Client: The target is shikimate kinase from Bacillaceae: MGIVYLIGFMGSGKSTVGKKLGNVLQLPHVDMDSFIEEQTLRSISTIFSEMGENTFRNYESDVLKKIEHGVVSTGGGIVERRENIEWMKAKGTVIYLRTTFSEITNRLHNDSLRPLWKKSVSERRQLFEHRCDLYESFADYVVDTDNKGTKEIAEEIDRLLNNYI

My starting nanobody, numbered sequentially, is: QVQLQESGGGLVQAGGSLRLSCAASGRTSSISIIGWFRQAPGKEREFVTAIAVFFGDTNYADSVKGRFTISRDNAKNTAYLQMNSLKPEDTAVYYCAGLPFGDYLSPESYNYWGQGTQVTVSS

The predicted pose of the binder on its target:
Amino acid sequence: MGIVYLIGFMGSGKSTVGKKLGNVLQLPHVDMDSFIEEQTLRSISTIFSEMGENTFRNYESDVLKKIEHGVVSTGGGIVERRENIEWMKAKGTVIYLRTTFSEITNRLHNDSLRPLWKKSVSERRQLFEHRCDLYESFADYVVDTDNKGTKEIAEEIDRLLNNYI
Amino acid sequence: QVQLQESGGGLVQAGGSLRLSCAASGRTSSISIIGWFRQAPGKEREFVTAIAVFFGDTNYADSVKGRFTISRDNAKNTAYLQMNSLKPEDTAVYYCAGLPFGDYLSPESYNYWGQGTQVTVSS
């Protein structure tokens, strides 16, 4: 299997786990949000405010389809388009980094850079529940992240991918 | 290793135009952003413009916006800087630079540099 996709809600550790997993598997690592910011010459916040969410989702789908190899840390909203889900399931192994809402809230309580996290507490919980249903439905494997370090999570994923059991 | 080679500089009267070229060779797939910087005598190297390879998105310094246009050749490996409505203040050595990753506004982030080409705008 040449592509490993990490999915999960914002704040679940996809980027840090993805970087570590790339080292463990000796594969390149791509963080899609960072790649989009780099290649649009704009922050994600700026893309949302000046160009709209649909424009960001178009960039996201385009990047997803161009990556052919390695560990891919996806954005939390990658599952909002069915075409992205179908693509990931067809091209690689999808790993859901499952983090509880309380832990997400703790990690992001001062984060002002994530457009969709600026909503009310009720709206954030609704977004969380909606997306977690999608992640659960489509992932090949689920890895719980609460109270685990990045290295521990990456090694658990490595065992799953090499799982002969 | 990437090598960058600028060309197209020269002397031009104010209001005139020049087109600079930046030919890249070697492991050009390692470059994700191509930038242009300039350095006038006694001043620091400053950002002029950049183009991102994947989407073709561009950004410009305010001082050149509307007058300068960055583009890439479809055959790839060559970037162009079209400079119109040139002013004496545009007189500088212009450098092409290649960035694998990092902050495209900061010259310190760029790994690969051309040797520079002189642009002189007379009044």

Consultant: None of these binders has been made or tested, so every structure and binding effect is a prediction.

Client: What happens with S32N, I33F and Y104K together?

Consultant: Computed binding goes down sharply. Originally, Ser32 in CDR1 makes a backbone hydrogen bond to target Gln39, while Ile33 and CDR3's Tyr104 flank target Leu41, the tyrosine also bonding to its backbone. The mutant has no reliable pose, so I cannot single out a cause.

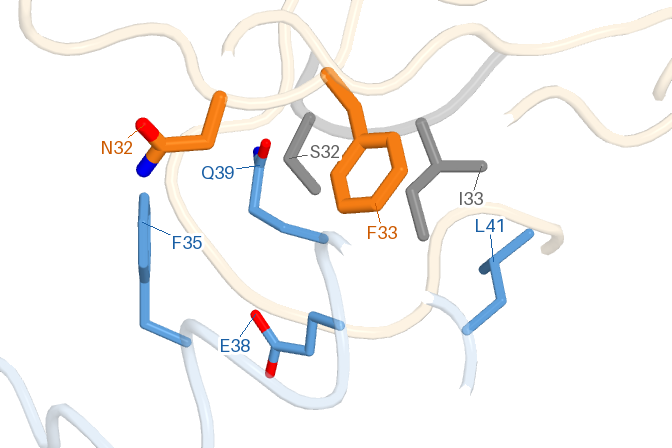
S32N and I33F near target Glu38, Gln39 and Leu41, with old side chains gray, new ones orange and the target blue. Dashes in these pictures mark polar contacts in a single prediction; the discussion ignores those that don't recur across predictions.

Client: And A52S with Y104T?

Consultant: It ranks lower. Ala52 in CDR2 sits against target Gln39 and Leu41. Serine adds polarity there while threonine removes the nearby aromatic ring, possibly weakening the cover over Leu41, but the new placement is uncertain.

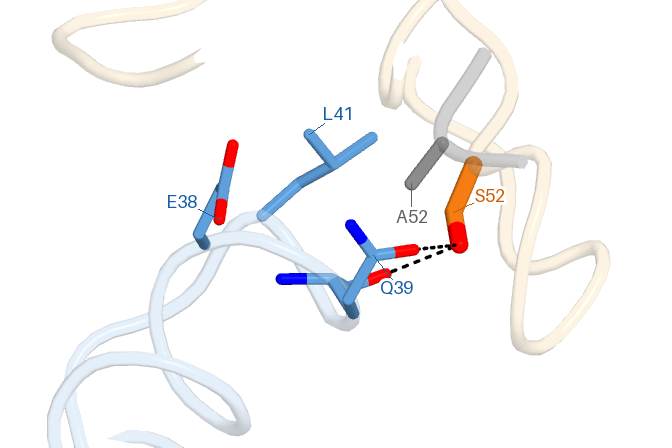
A52S beside target Glu38, Gln39 and Leu41.

Client: How about F54I and Y104R?

Consultant: The predicted effect is strongly negative. CDR2's Phe54 touches the target's Phe35, Gln39, Val63 and Lys66. Two rings go at once, and a charge arrives near target Leu41. Without a dependable pose, their effects cannot be separated.

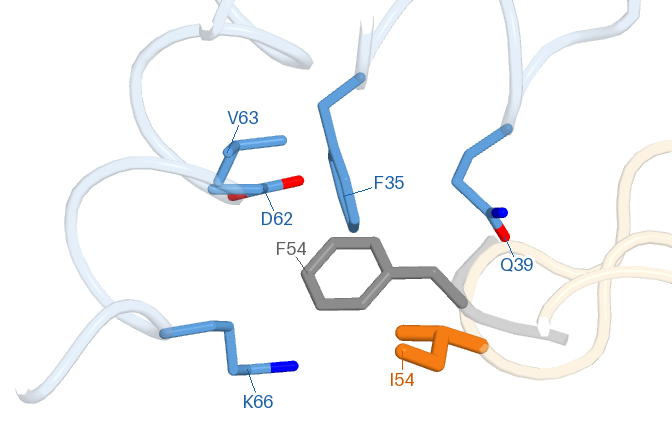
F54I laid onto the earlier pose, with target Phe35, Gln39, Val63 and Lys66.

Client: What do P100T and F101G do in CDR3?

Consultant: The modelled interface improves, and both mutations carry forward. Pro100 had no stable contact and Phe101 only grazed target Glu38; both replacements graze it too. Contacts do not explain the gain, though losing a rigid proline and a bulky ring may let the loop settle.

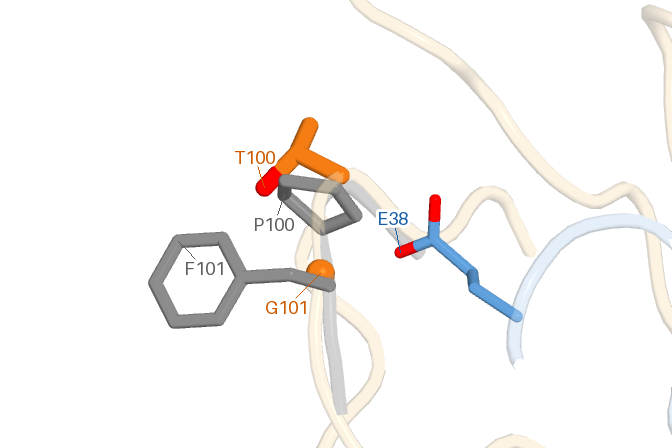
P100T and F101G near target Glu38.

Client: On that design, what about F54I with D57P?

Consultant: It is predicted to bind much worse. Ile54 keeps its contacts with target Phe35 and Gln39. CDR2's Pro57 still touches target Thr40, but loses the aspartate's salt bridge to target Arg42 and hydrogen bond to target Tyr59. Proline may also constrain the loop unfavorably.

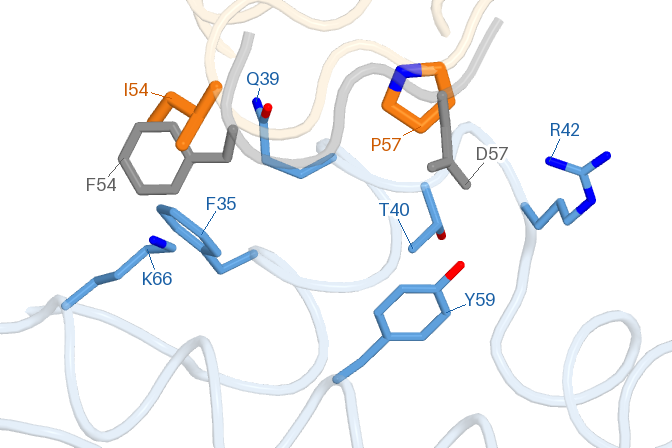
F54I and D57P with target Phe35, Gln39, Thr40, Arg42 and Tyr59.

Client: And D57E with G102Y?

Consultant: Computed binding falls steeply, with no trustworthy pose. Glutamate keeps the charge facing target Arg42 but reaches farther, and tyrosine adds a large ring where CDR3's Gly102 skims target Glu38. Either might fit poorly.

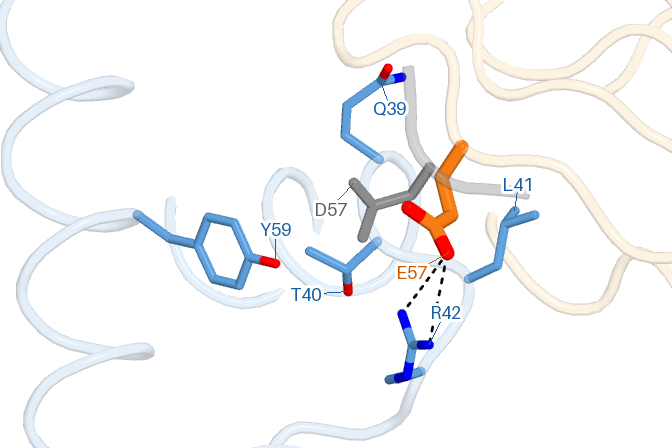
D57E among target Thr40, Arg42 and Tyr59.

Client: What about G101A and Y104V?

Consultant: This mutant ranks far lower. Alanine reduces CDR3's flexibility near target Glu38, and valine cannot reproduce the tyrosine's side-chain hydrogen bond to target Leu41. Whether either is responsible is unclear, as the pose is unresolved.

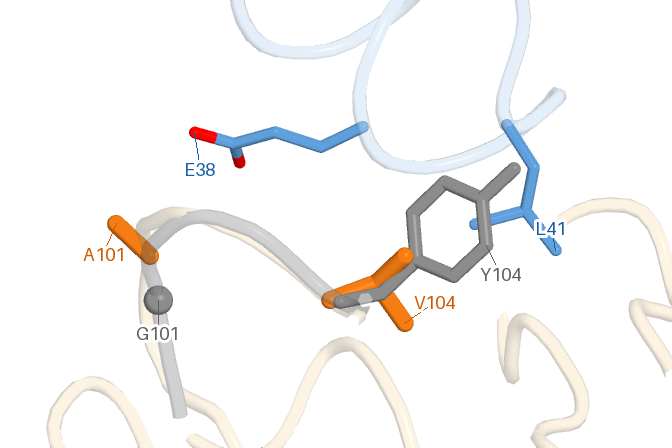
G101A and Y104V near target Glu38 and Leu41.

Client: Suppose we combine I33F and G102L?

Consultant: The modelled interface deteriorates badly. In the best design so far, Ile33 rests against target Glu38 and Leu41, with Gly102 also near Glu38. Two larger side chains could crowd that patch, though no firm pose confirms it.

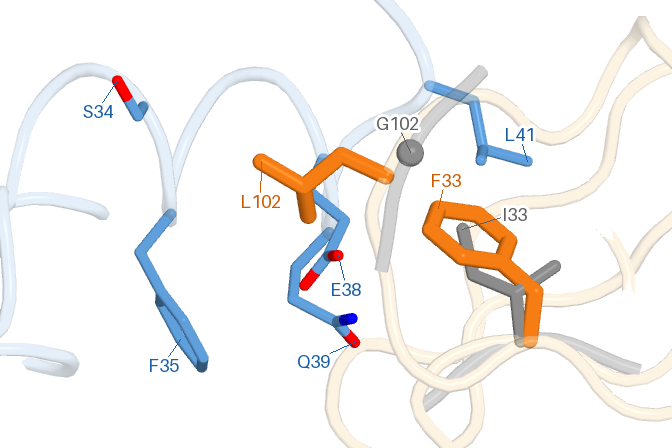
I33F and G102L laid onto the earlier pose, near target Glu38, Gln39 and Leu41.

Client: How do A52S, V53E and F55H fare in CDR2?

Consultant: Computed binding is essentially unchanged, so they are not kept. Ser52 gains a hydrogen bond to target Gln39's backbone, while Glu53 loses the valine's backbone bond to that residue. His55 touches target Tyr59 and bonds to target Asp62, replacing broader packing, some of which the binder's Phe54 takes over. Gains and losses seem to cancel.

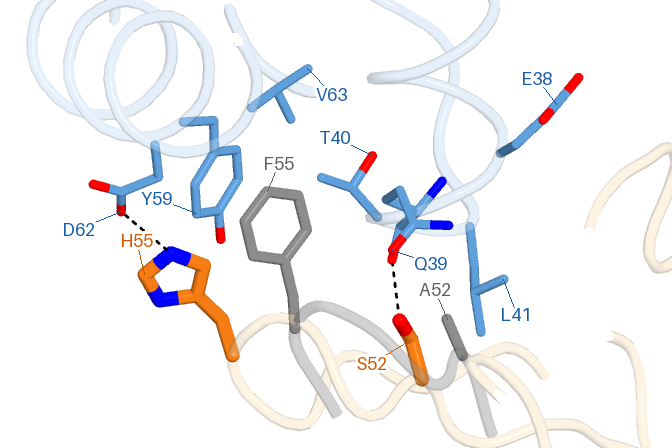
A52S and F55H with target Gln39, Leu41, Tyr59 and Asp62.

Client: And F54Y with F55L?

Consultant: It ranks about level, and the best design so far stays. Tyr54 preserves the contacts with target Phe35 and Gln39. Leu55 leaves the target's Thr40 and Asp62, but keeps Tyr59 and Val63 and adds a backbone bond to Gln39. This helical surface apparently accepts different hydrophobic shapes.

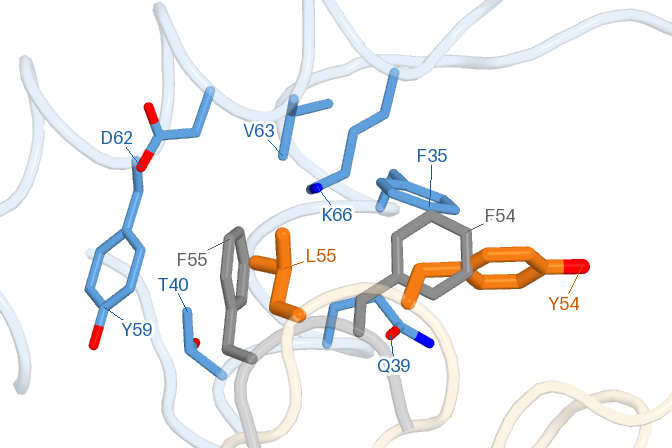
F54Y and F55L against target Phe35, Gln39, Tyr59 and Val63.

Client: What about I33L and Y104F?

Consultant: The predicted effect is heavily negative, with no convincing pose. Both residues adjoin target Leu41: leucine shifts the branching at 33, and phenylalanine removes the hydroxyl at 104. Even conservative swaps may upset the fit.

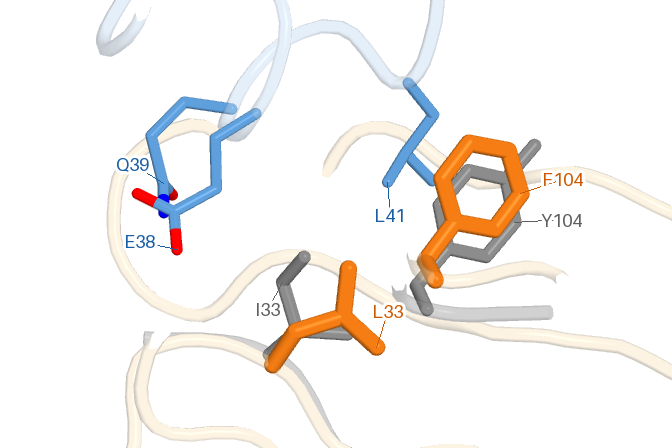
I33L and Y104F around target Leu41.

Client: And A50T with T58F?

Consultant: Computed binding drops a long way. These CDR2 residues only brush target Leu41, and Thr58 also target Arg42. Added bulk might obstruct that target loop, but the mutant's placement is too uncertain to tell.

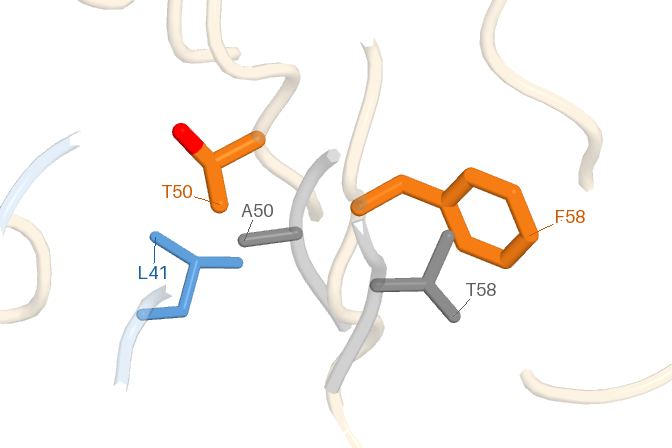
A50T and T58F beside target Leu41.

Client: What does D57P do alongside T100V?

Consultant: The mutant ranks much lower and has no reliable pose. Proline again removes the charge facing target Arg42, while valine removes a hydroxyl near target Glu38. Two poor results make Pro57 suspect, although it never appears alone.

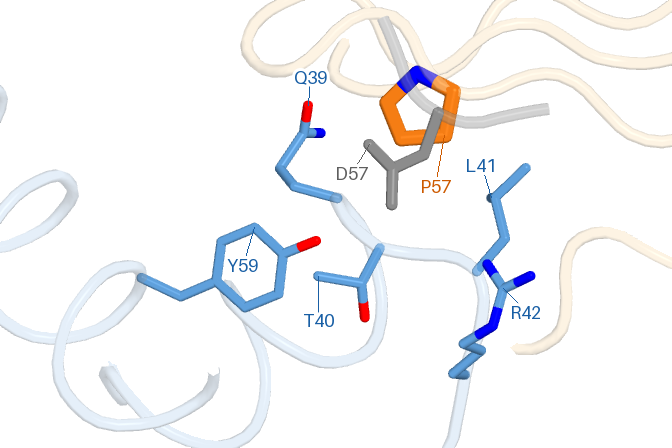
D57P near target Thr40, Arg42 and Tyr59.

Client: How about V53G and F54Q?

Consultant: It is predicted to bind far worse. Both original residues make backbone bonds to target Gln39. Glycine may loosen this stretch, and glutamine offers target Phe35 a polar partner, but there is no settled pose to check.

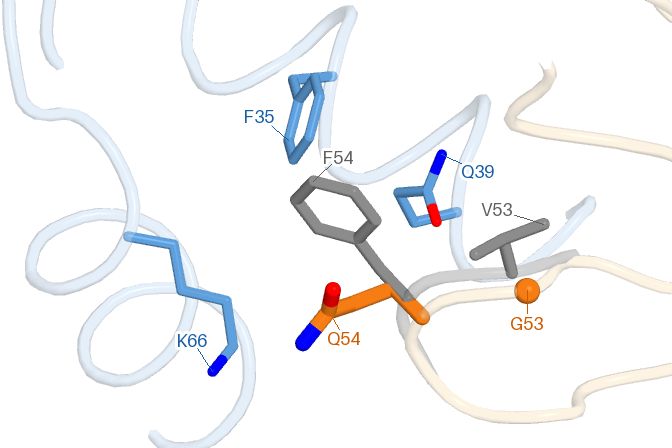
V53G and F54Q near target Phe35, Gln39 and Lys66.

Client: And F54I with D57A?

Consultant: Computed binding goes up, making this the best design so far. Ile54 keeps the contacts with target Phe35 and Gln39, and Ala57 touches target Thr40. The binder's Phe55 gains Phe35 packing and a backbone bond to Gln39, as Val53 loses its own. The salt bridge is evidently dispensable. This differs from the F54I and D57P mutant only at 57, so proline itself looks like the earlier problem.

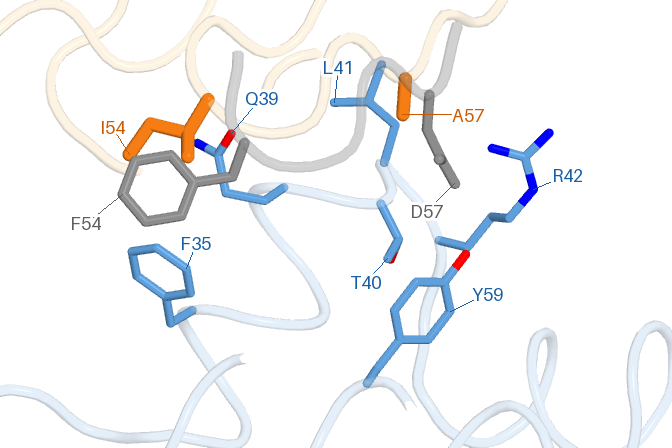
F54I and D57A with target Phe35, Gln39, Thr40 and Arg42.

Client: From there, what about S32N, I33Y and V53I?

Consultant: The modelled interface deteriorates severely. Ser32 now bonds to both Glu38 and Gln39 of the target, Ile33 lies against its Glu38 and Leu41, and Val53 hardly reaches Gln39. All three grow, suggesting crowding, though the pose is undetermined.

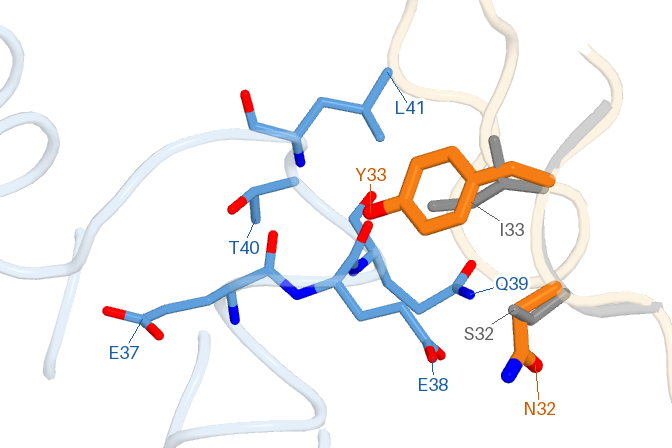
S32N and I33Y laid onto the earlier pose, near target Glu38, Gln39 and Leu41.

Client: What happens with A57S, Y104G and P107E?

Consultant: The predicted effect is positive, and all three are kept. Ser57 still touches target Thr40 and adds a hydrogen bond to target Gln39's backbone. Gly104 gives up the tyrosine's hold on target Leu41, but the binder's Ala50 now packs there and Asn59 bonds to its backbone. Gly102 gains a backbone bond to target Glu38, while CDR3's Glu107 makes no lasting contact. Removing the ring may allow a closer approach, but no mutation can be credited alone.

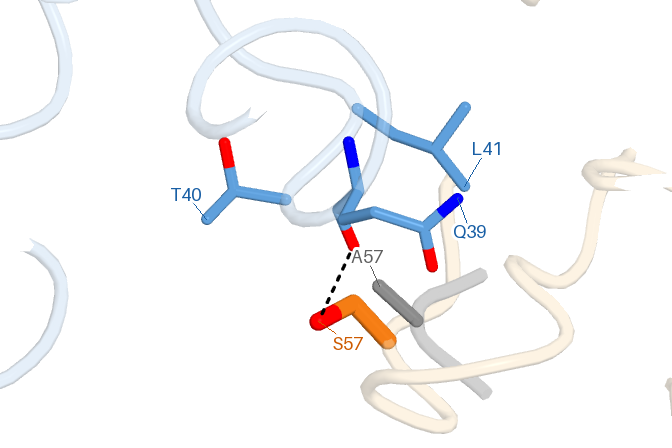
A57S beside target Gln39, Thr40 and Leu41.

Client: And A52G with G102A on top?

Consultant: Computed binding goes down markedly, with no credible pose. Gly52 loses the methyl that meets target Gln39 and Leu41, and Ala102 may disfavor the backbone shape that bonds to target Glu38.

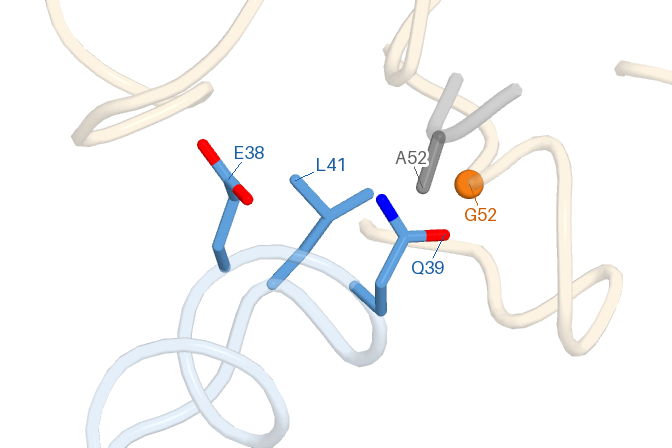
A52G near target Glu38, Gln39 and Leu41.

Client: Which design is best overall?

Consultant: The one carrying F54I, D57S, P100T, F101G, Y104G and P107E. It ranks far above the start, with moderate confidence in its modelled interface: QVQLQESGGGLVQAGGSLRLSCAASGRTSSISIIGWFRQAPGKEREFVTAIAVIFGSTNYADSVKGRFTISRDNAKNTAYLQMNSLKPEDTAVYYCAGLTGGDGLSEESYNYWGQGTQVTVSS

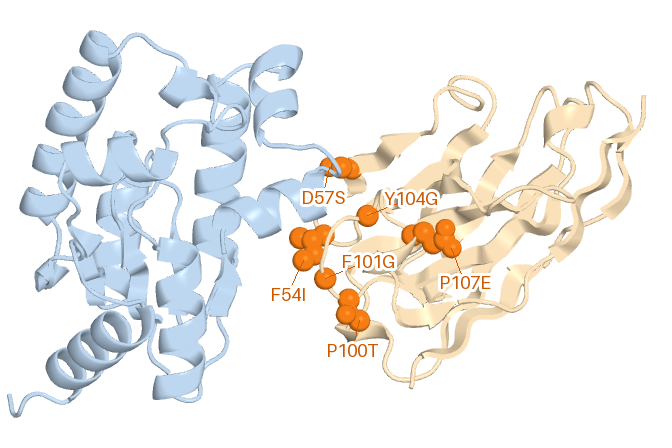
The final complex, with the target pale blue, the binder pale orange and changed side chains as orange spheres.

Client: So what does this target want?

Consultant: The predictions favor a close fit around its helical Glu38, Gln39 and Thr40 and the following loop at Leu41 and Arg42. Hydrophobic binder residues at 54 and 55 cover target Phe35, with Phe55 reaching target Tyr59 and Val63. Ile33, Ala50 and Ala52 surround target Leu41. The binder's Ser32, Ser57 and Asn59 provide compact polar side chains, and backbone bonds come from 32, 54, 55, 58 and 102.

They also favor a small residue at 57, with no need for a charge, and a glycine-rich CDR3. Avoid proline at 57, and be wary of enlarging 32 or 102 or replacing Ile33, although those warnings all come from combined mutations.